The surface this binder covers belongs to a lipoprotein from Cyanobacteriota. It takes in a short helix with exposed nonpolar side chains, several loops, and neighbouring strands rich in polar and charged groups. The binder is a helical miniprotein of 91 residues.

Target sequence: MPRLISLLSLAASVVLTPAGAEAACTFLQPVGGGETIVKKKVERPKGLIGKAVGRTNWNTDFVVDRPYGSFKLFFTADSSDPSSYPIQAFLKFSDGSNLKVADEQLKPPVGTGRMFGPYQQVAGKSISQVNFRIGANDDPTATGFSYRISVQGCD

Starting binder: NEENEELTDDEKGILDFMENLYNEFGADMEEQTKYLKENAKPPFVGLFIVAYKRYRKIMKMPPKERRKELVKLLKLVAKMMEEIVKEMEKQ

Every structure here, and every gain, loss or tie in binding, comes from computation rather than measurement. Each mutant is made from the best design so far, the parent, and compared with it.

At the start, the binder's Asp10, Phe17, Phe44, Phe48, Met81 and Glu82 gather around the target's Leu48, Ile49, Ala52 and Val53. The binder's Lys41, Val85 and Glu89 meet the target's Lys51.

Given Y22H and Q32L, predicted binding stays about level. In the binder's first helix, His22 rests against the target's Gly32 as the tyrosine does, so either ring seems to serve. Binder position 32, in the second helix, has no lasting contact as glutamine or leucine. The starting design remains the parent.

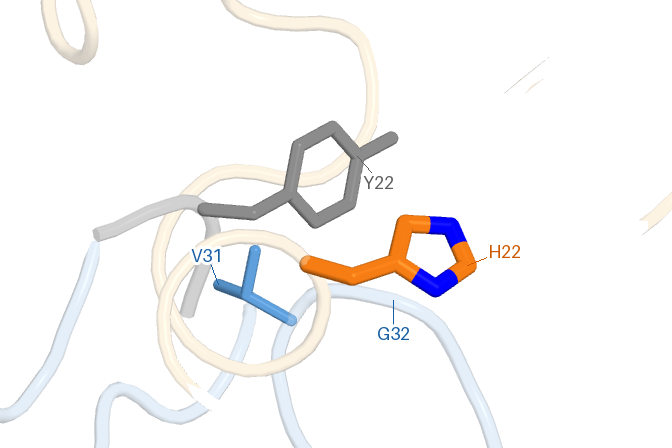
Y22H beside the target's Val31 and Gly32, with the old side chain gray, the new one orange and target residues blue. Dashes in these pictures mark polar contacts in a single prediction; only those that persist from model to model count as bonds in the text.

Following A40H, predicted affinity decreases. The binder's Ala40, in a loop, only grazes the target's Ala52 and Val53, and the mutant cannot be placed with confidence. A histidine ring may be too bulky for this spot, and the edit is dropped.

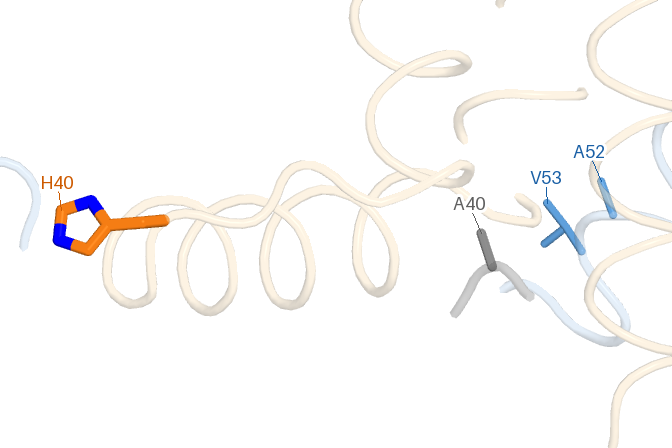
A40H, overlaid on the parent's pose, near the target's Ala52 and Val53.

Owing to N20D, the modelled complex strengthens greatly. Asn20, in the binder's first helix, hardly reaches the target's Lys40 and Asn59. Asp20 forms a salt bridge with the target's Arg55, lies against Trp58 and hydrogen-bonds to Asn59, while the binder's Asn23 gains a hydrogen bond to the target's Asn131. Aspartate is nearly the same shape as asparagine, so the benefit probably comes from its negative charge and strong hydrogen-bond acceptors. This mutant becomes the parent.

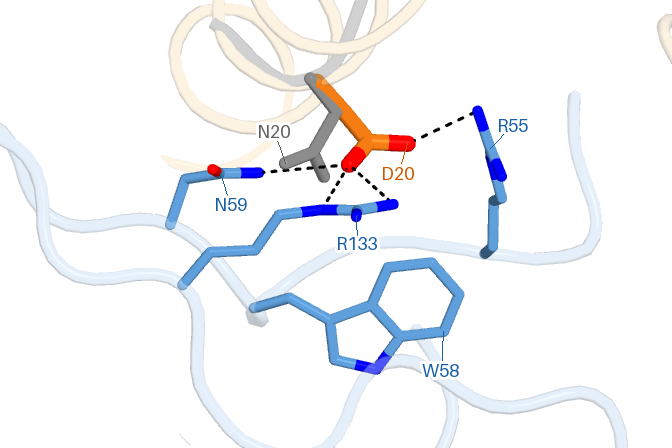
N20D among the target's Arg55, Trp58, Asn59 and Arg133, with the old binder overlaid on the new pose.

For M59Q with V85T, the model expects binding to fall sharply. Met59, in the binder's third helix, just brushes the target's Gln129, and Val85, in the fourth, leans on the target's Lys51. Both become more polar, and no reliable pose emerges. The loss cannot be assigned to either edit, and the pair is discarded.

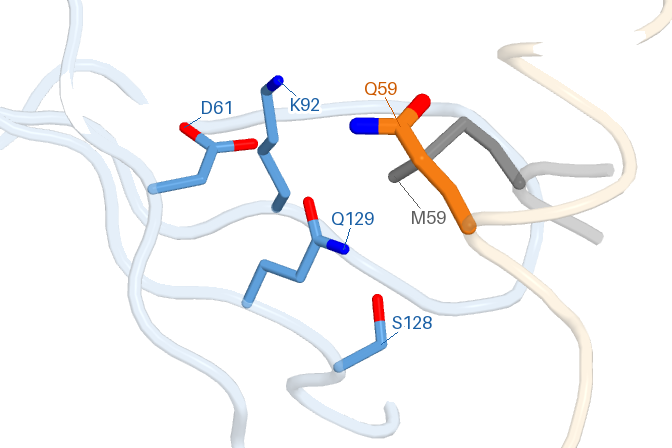
M59Q, overlaid on the parent's pose, near the target's Asp61, Lys92, Ser128 and Gln129.

The Y22F mutant should bind far less tightly than the parent, in which the binder's Tyr22 now sits against the target's Lys92. Removing only the hydroxyl leaves the pose uncertain. Perhaps the ring needs a polar group, which the tolerated histidine also has, though that mutant had a different parent and a second edit. Tyrosine stays.

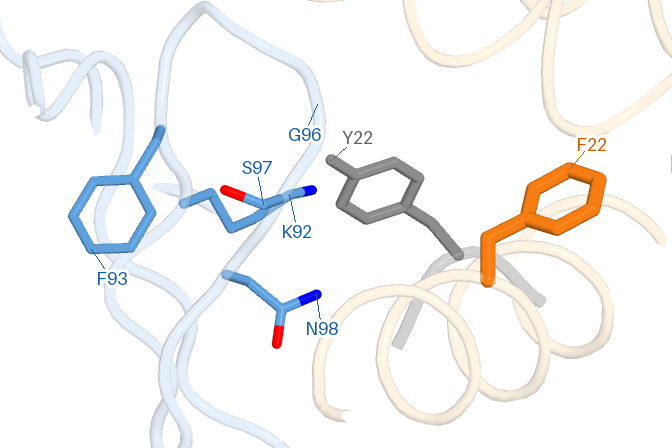
Y22F near the target's Lys92, Phe93 and Asn98.

E6A is expected to lower affinity severely. Glu6, in the binder's opening loop, has no persistent contact with the target, yet the mutant has no dependable pose. The contacts do not explain this result, and the parent is kept.

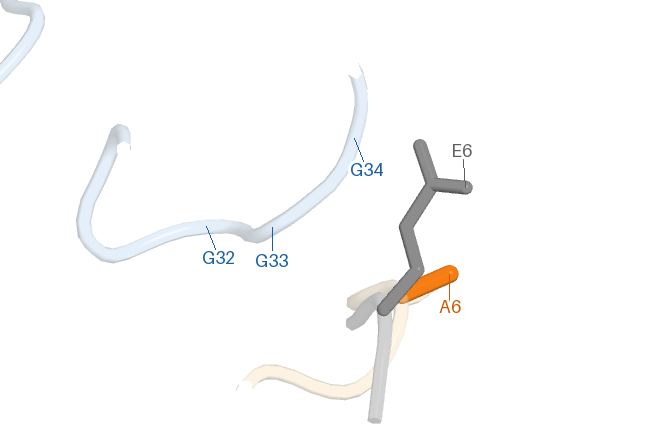
E6A, overlaid on the parent's pose, near the target's Gly32, Gly33 and Gly34.

Given E19D and Y35Q, predicted binding drops steeply. Glu19, in the binder's first helix, lies close to the like-charged Asp61 of the target, and aspartate keeps that charge. Tyr35, in the second helix, hydrogen-bonds to the target's Arg55, which glutamine may not reach. With no trustworthy pose, either edit could be responsible, and neither is kept.

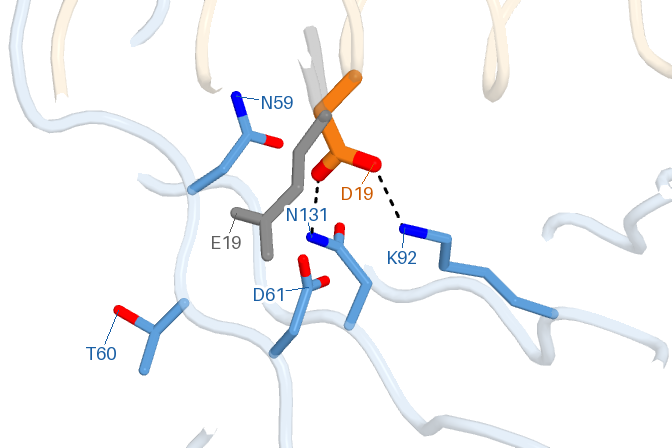
E19D near the target's Asn59, Asp61, Lys92 and Asn131.

Following K12H and D20Y, predicted affinity decreases greatly. Both lie in the binder's first helix, where Lys12 makes no regular contact but Asp20 engages the target's Arg55, Trp58 and Asn59. The mutant's placement is unresolved. Trading that small carboxylate for a large neutral ring is the likelier cause, although it is not isolated. The parent stands.

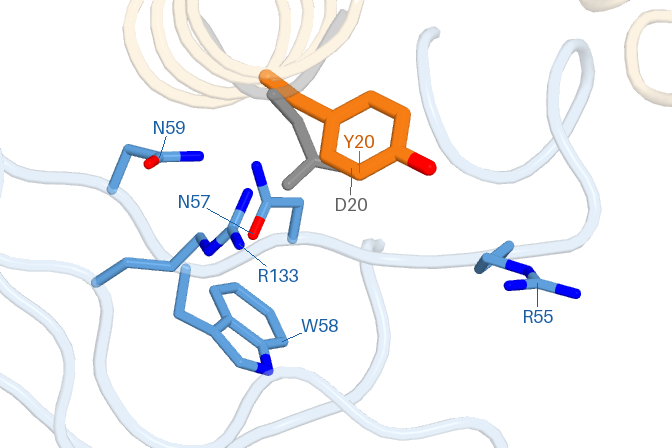
D20Y beside the target's Arg55, Trp58, Asn59 and Arg133.

Owing to L7Y, the modelled complex weakens markedly. Leu7, in the binder's opening loop, touches the target's Gly32, whereas tyrosine finds no stable partner. The binder's Phe48 picks up contact with the target's Val53, evidently without compensating. The larger ring may not fit where leucine does, and the edit is rejected.

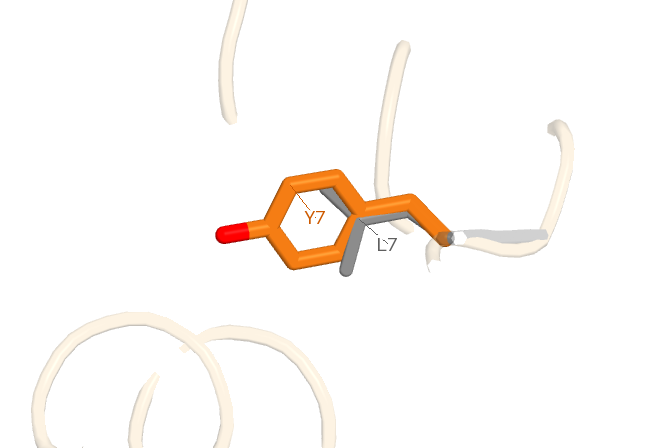
L7Y, with the old binder overlaid on the new pose and no target residue near enough to draw.

For F44K with P63A, the model expects binding to fall. In the binder's third helix, Lys44 still meets the target's Ala52, but puts a charge beside a nonpolar patch. In the fourth, Pro63 skims the target's Val64, while Ala63 settles against Asp65. New contacts appear elsewhere, including the binder's Ile14 on the target's Ile49, but the binder's Phe17 leaves Ile49 and its Lys41 loses contacts with Lys51 and Ala52. That loosening around the target's helix may explain the decline, whichever edit causes it. Neither goes forward.

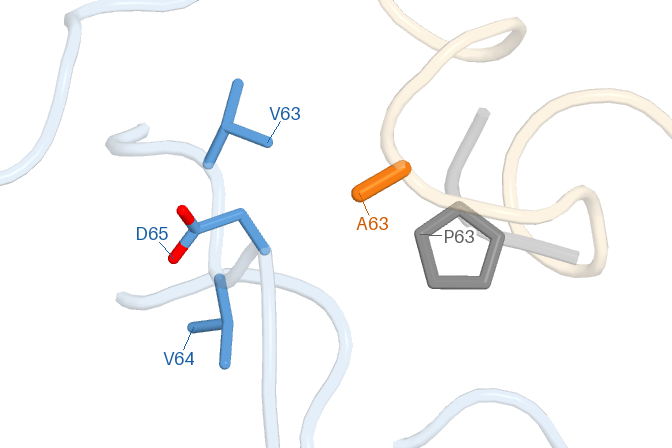
P63A beside the target's Val63, Val64 and Asp65.

The E82S mutant should bind less tightly than the parent. Both glutamate and serine, in the binder's fourth helix, touch the target's Leu48, so the contacts give no clear reason. Glutamate's longer carbon chain may cover the leucine better, and it is retained.

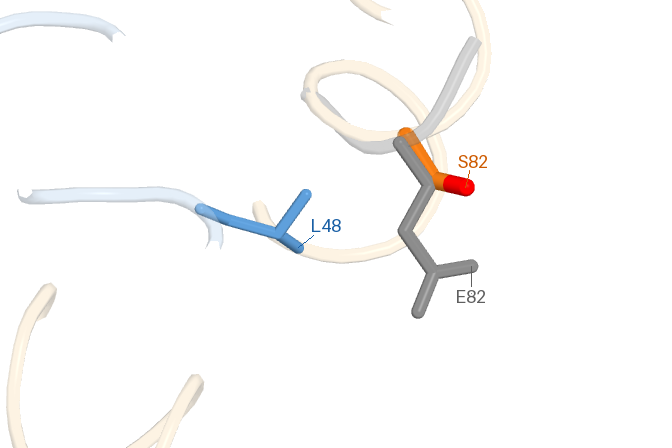
E82S beside the target's Leu48.

E19Q with M59Q is expected to raise affinity greatly. The binder's Gln19 removes the negative charge next to the target's Asp61 and hydrogen-bonds to that residue's backbone. The binder's Gln59 turns methionine's glancing contact with the target's Gln129 into a hydrogen bond. Both amides appear to suit the polar strands, but their shares cannot be separated. The result also casts suspicion on V85T in the earlier pairing with M59Q. This mutant becomes the parent, carrying N20D, E19Q and M59Q.

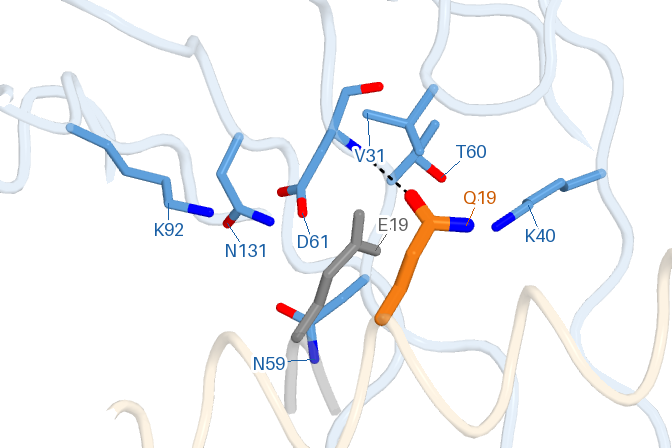
E19Q near the target's Lys40, Asn59, Asp61 and Lys92.

Given L70Q, predicted binding drops sharply. Leu70, in the binder's fourth helix, packs against the target's Val31, while glutamine only brushes Val31 and Gln129. Although the binder's Asn23 gains contact with the target's Phe90, its Gln19 and Asp20 lose hydrogen bonds to the target backbone at Asp61, Trp58 and Asn59. The leucine's nonpolar contact may help seat that network, and it stays.

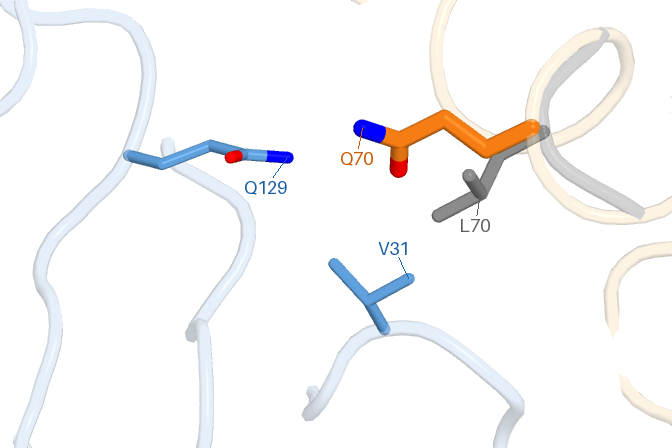
L70Q near the target's Val31 and Gln129, with the old binder overlaid on the new pose.

Following I14T and D20N, predicted affinity decreases steeply, and the pose becomes uncertain. Ile14, in the binder's first helix, only grazes the target's Ile49. Asp20 by now hydrogen-bonds to the target's Thr56 and Asn59 and to the backbone from Asn57 to Asn59. Asparagine replaces an accepting oxygen with a donor, which probably suits this loop poorly. That agrees with the gain from N20D alone, though I14T may contribute. Both edits are dropped.

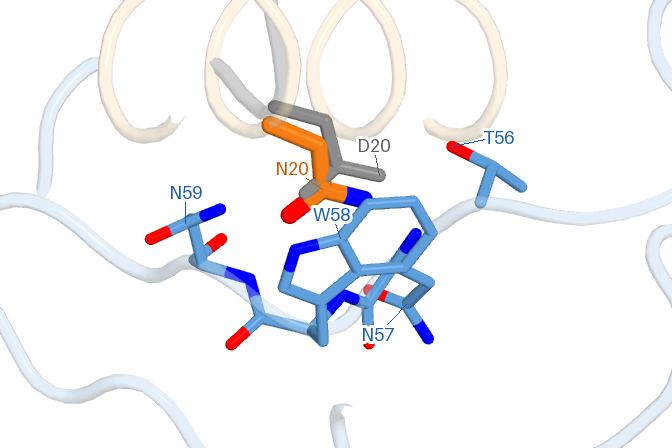
D20N, overlaid on the parent's pose, beside the target's Thr56, Asn57, Trp58 and Asn59.

Owing to D20E and L70Y, the modelled complex weakens greatly. The binder's Glu20 keeps the charge but makes only faint contact with the target from Arg55 to Asn59, and its Tyr70 loses leucine's hold on the target's Val31. Hydrogen bonds from the binder's Gln19, Asn23 and Glu24 to the target's Asp61, Lys92 and Asn59, respectively, also disappear. Either larger side chain could be a misfit, and the parent is unchanged.

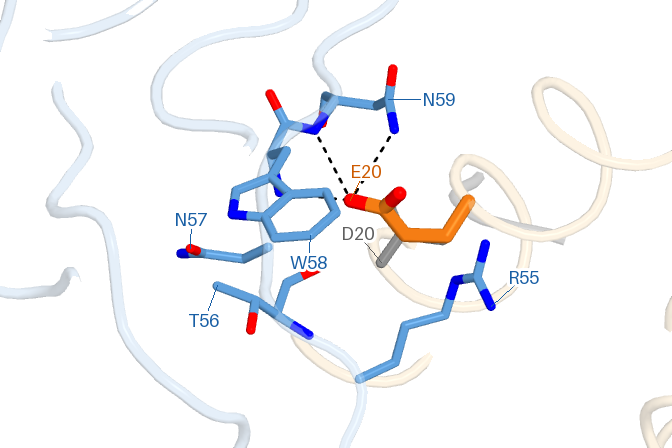
D20E beside the target's Arg55, Thr56, Asn57, Trp58 and Asn59.

For N39I, the model expects binding to fall a long way. Asn39, in the binder's second helix, lightly touches the target's Ala52, Val53 and Gly54. Isoleucine packs against Val53, but the pose shifts, and the binder's Gln19 and Asp20 lose hydrogen bonds to the target's backbone. The local gain seems to cost more elsewhere, so asparagine remains.

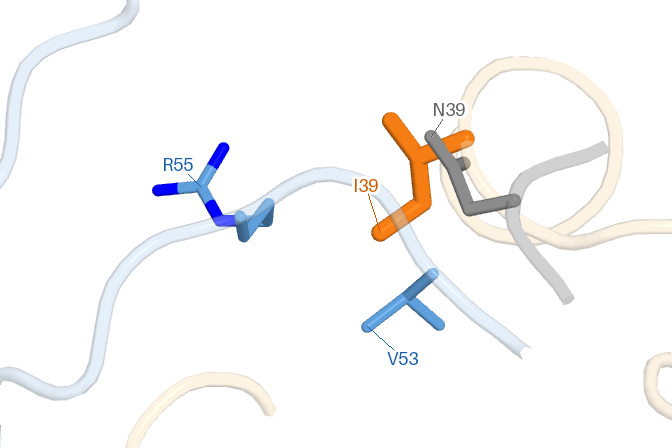
N39I near the target's Val53 and Arg55.

The E82D mutant should bind much less tightly than the parent. The binder's Asp82 still touches the target's Leu48, and its Gln19 adds packing on Asp61. However, the binder's Glu24 loses its hydrogen bond to the target's Asn59, and its Pro63 parts from Val63. These distant changes have no obvious cause, but together with E82S the result suggests that length matters more than charge here. Glutamate is kept.

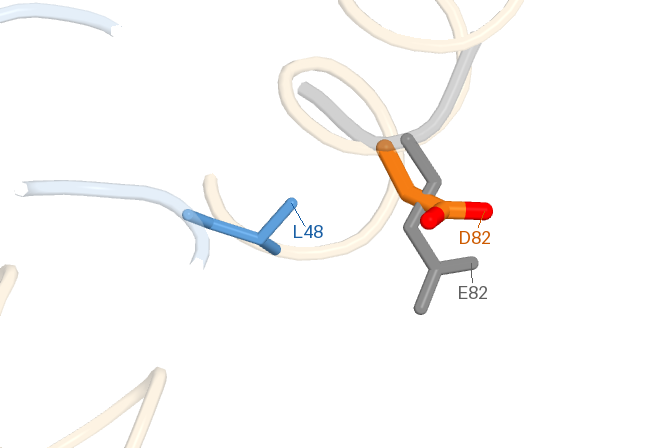
E82D beside the target's Leu48.

A40W is expected to lower affinity drastically. Tryptophan replaces the binder's small loop alanine next to the target's Ala52 and Val53, and no convincing pose results. As with histidine, there is probably too little room for a ring. The edit is discarded.

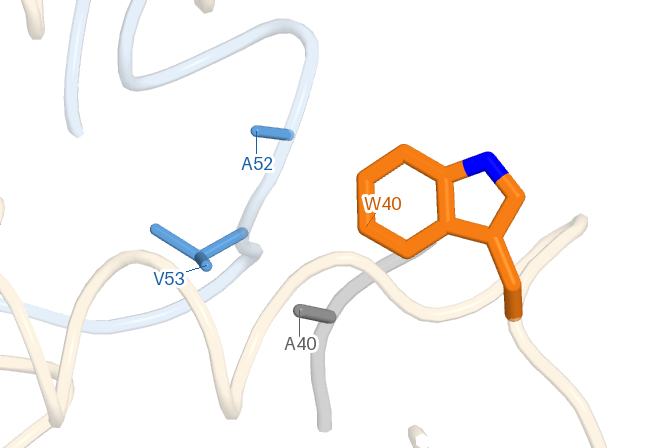
A40W, overlaid on the parent's pose, near the target's Ala52 and Val53.

The best design overall carries E19Q, N20D and M59Q. It has a confidently modelled interface and is predicted to bind far better than the start.

Final binder: NEENEELTDDEKGILDFMQDLYNEFGADMEEQTKYLKENAKPPFVGLFIVAYKRYRKIQKMPPKERRKELVKLLKLVAKMMEEIVKEMEKQ

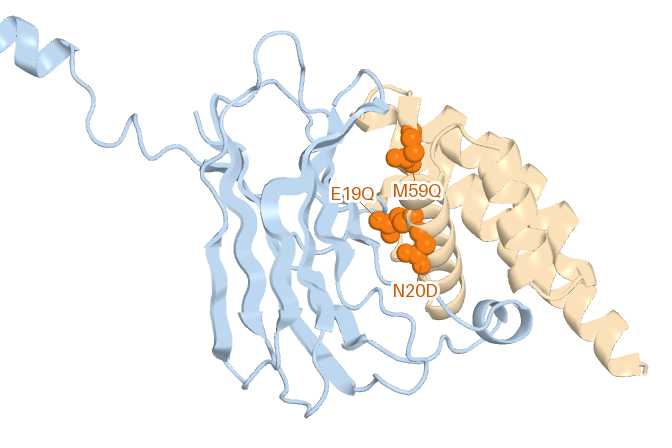
The final complex, with the target pale blue, the binder pale orange and side chains that differ from the start as orange spheres.

Against this target, the predictions favor a short carboxylate at binder position 20, hydrogen-bonding to the target from Thr56 to Asn59. They favor neutral amides at binder positions 19 and 59, judged as a pair, facing the target's Asp61 and Gln129. In the final model, the binder's Asn23 extends this polar network, while its Asp16 and Glu24 form salt bridges with the target's Lys40 and Arg133.

Around the target's Leu48, Ile49, Ala52 and Val53, the favored design keeps nonpolar cover from the binder's Phe17, Phe44, Phe48 and Met81, with a full-length glutamate at 82. The binder's Lys41, Val85 and Glu89 hold the target's Lys51, and its Leu70 covers Val31.

The predictions argue against rings at binder position 40, shorter side chains at 82, glutamine at 70 and isoleucine at 39, and probably against a negative charge facing the target's Asp61. They also favor leaving the binder's Glu6, Leu7 and Tyr22 in place. Above all, they disfavor edits that loosen the hydrogen bonds around the binder's Gln19 and Asp20, even when a new contact appears elsewhere.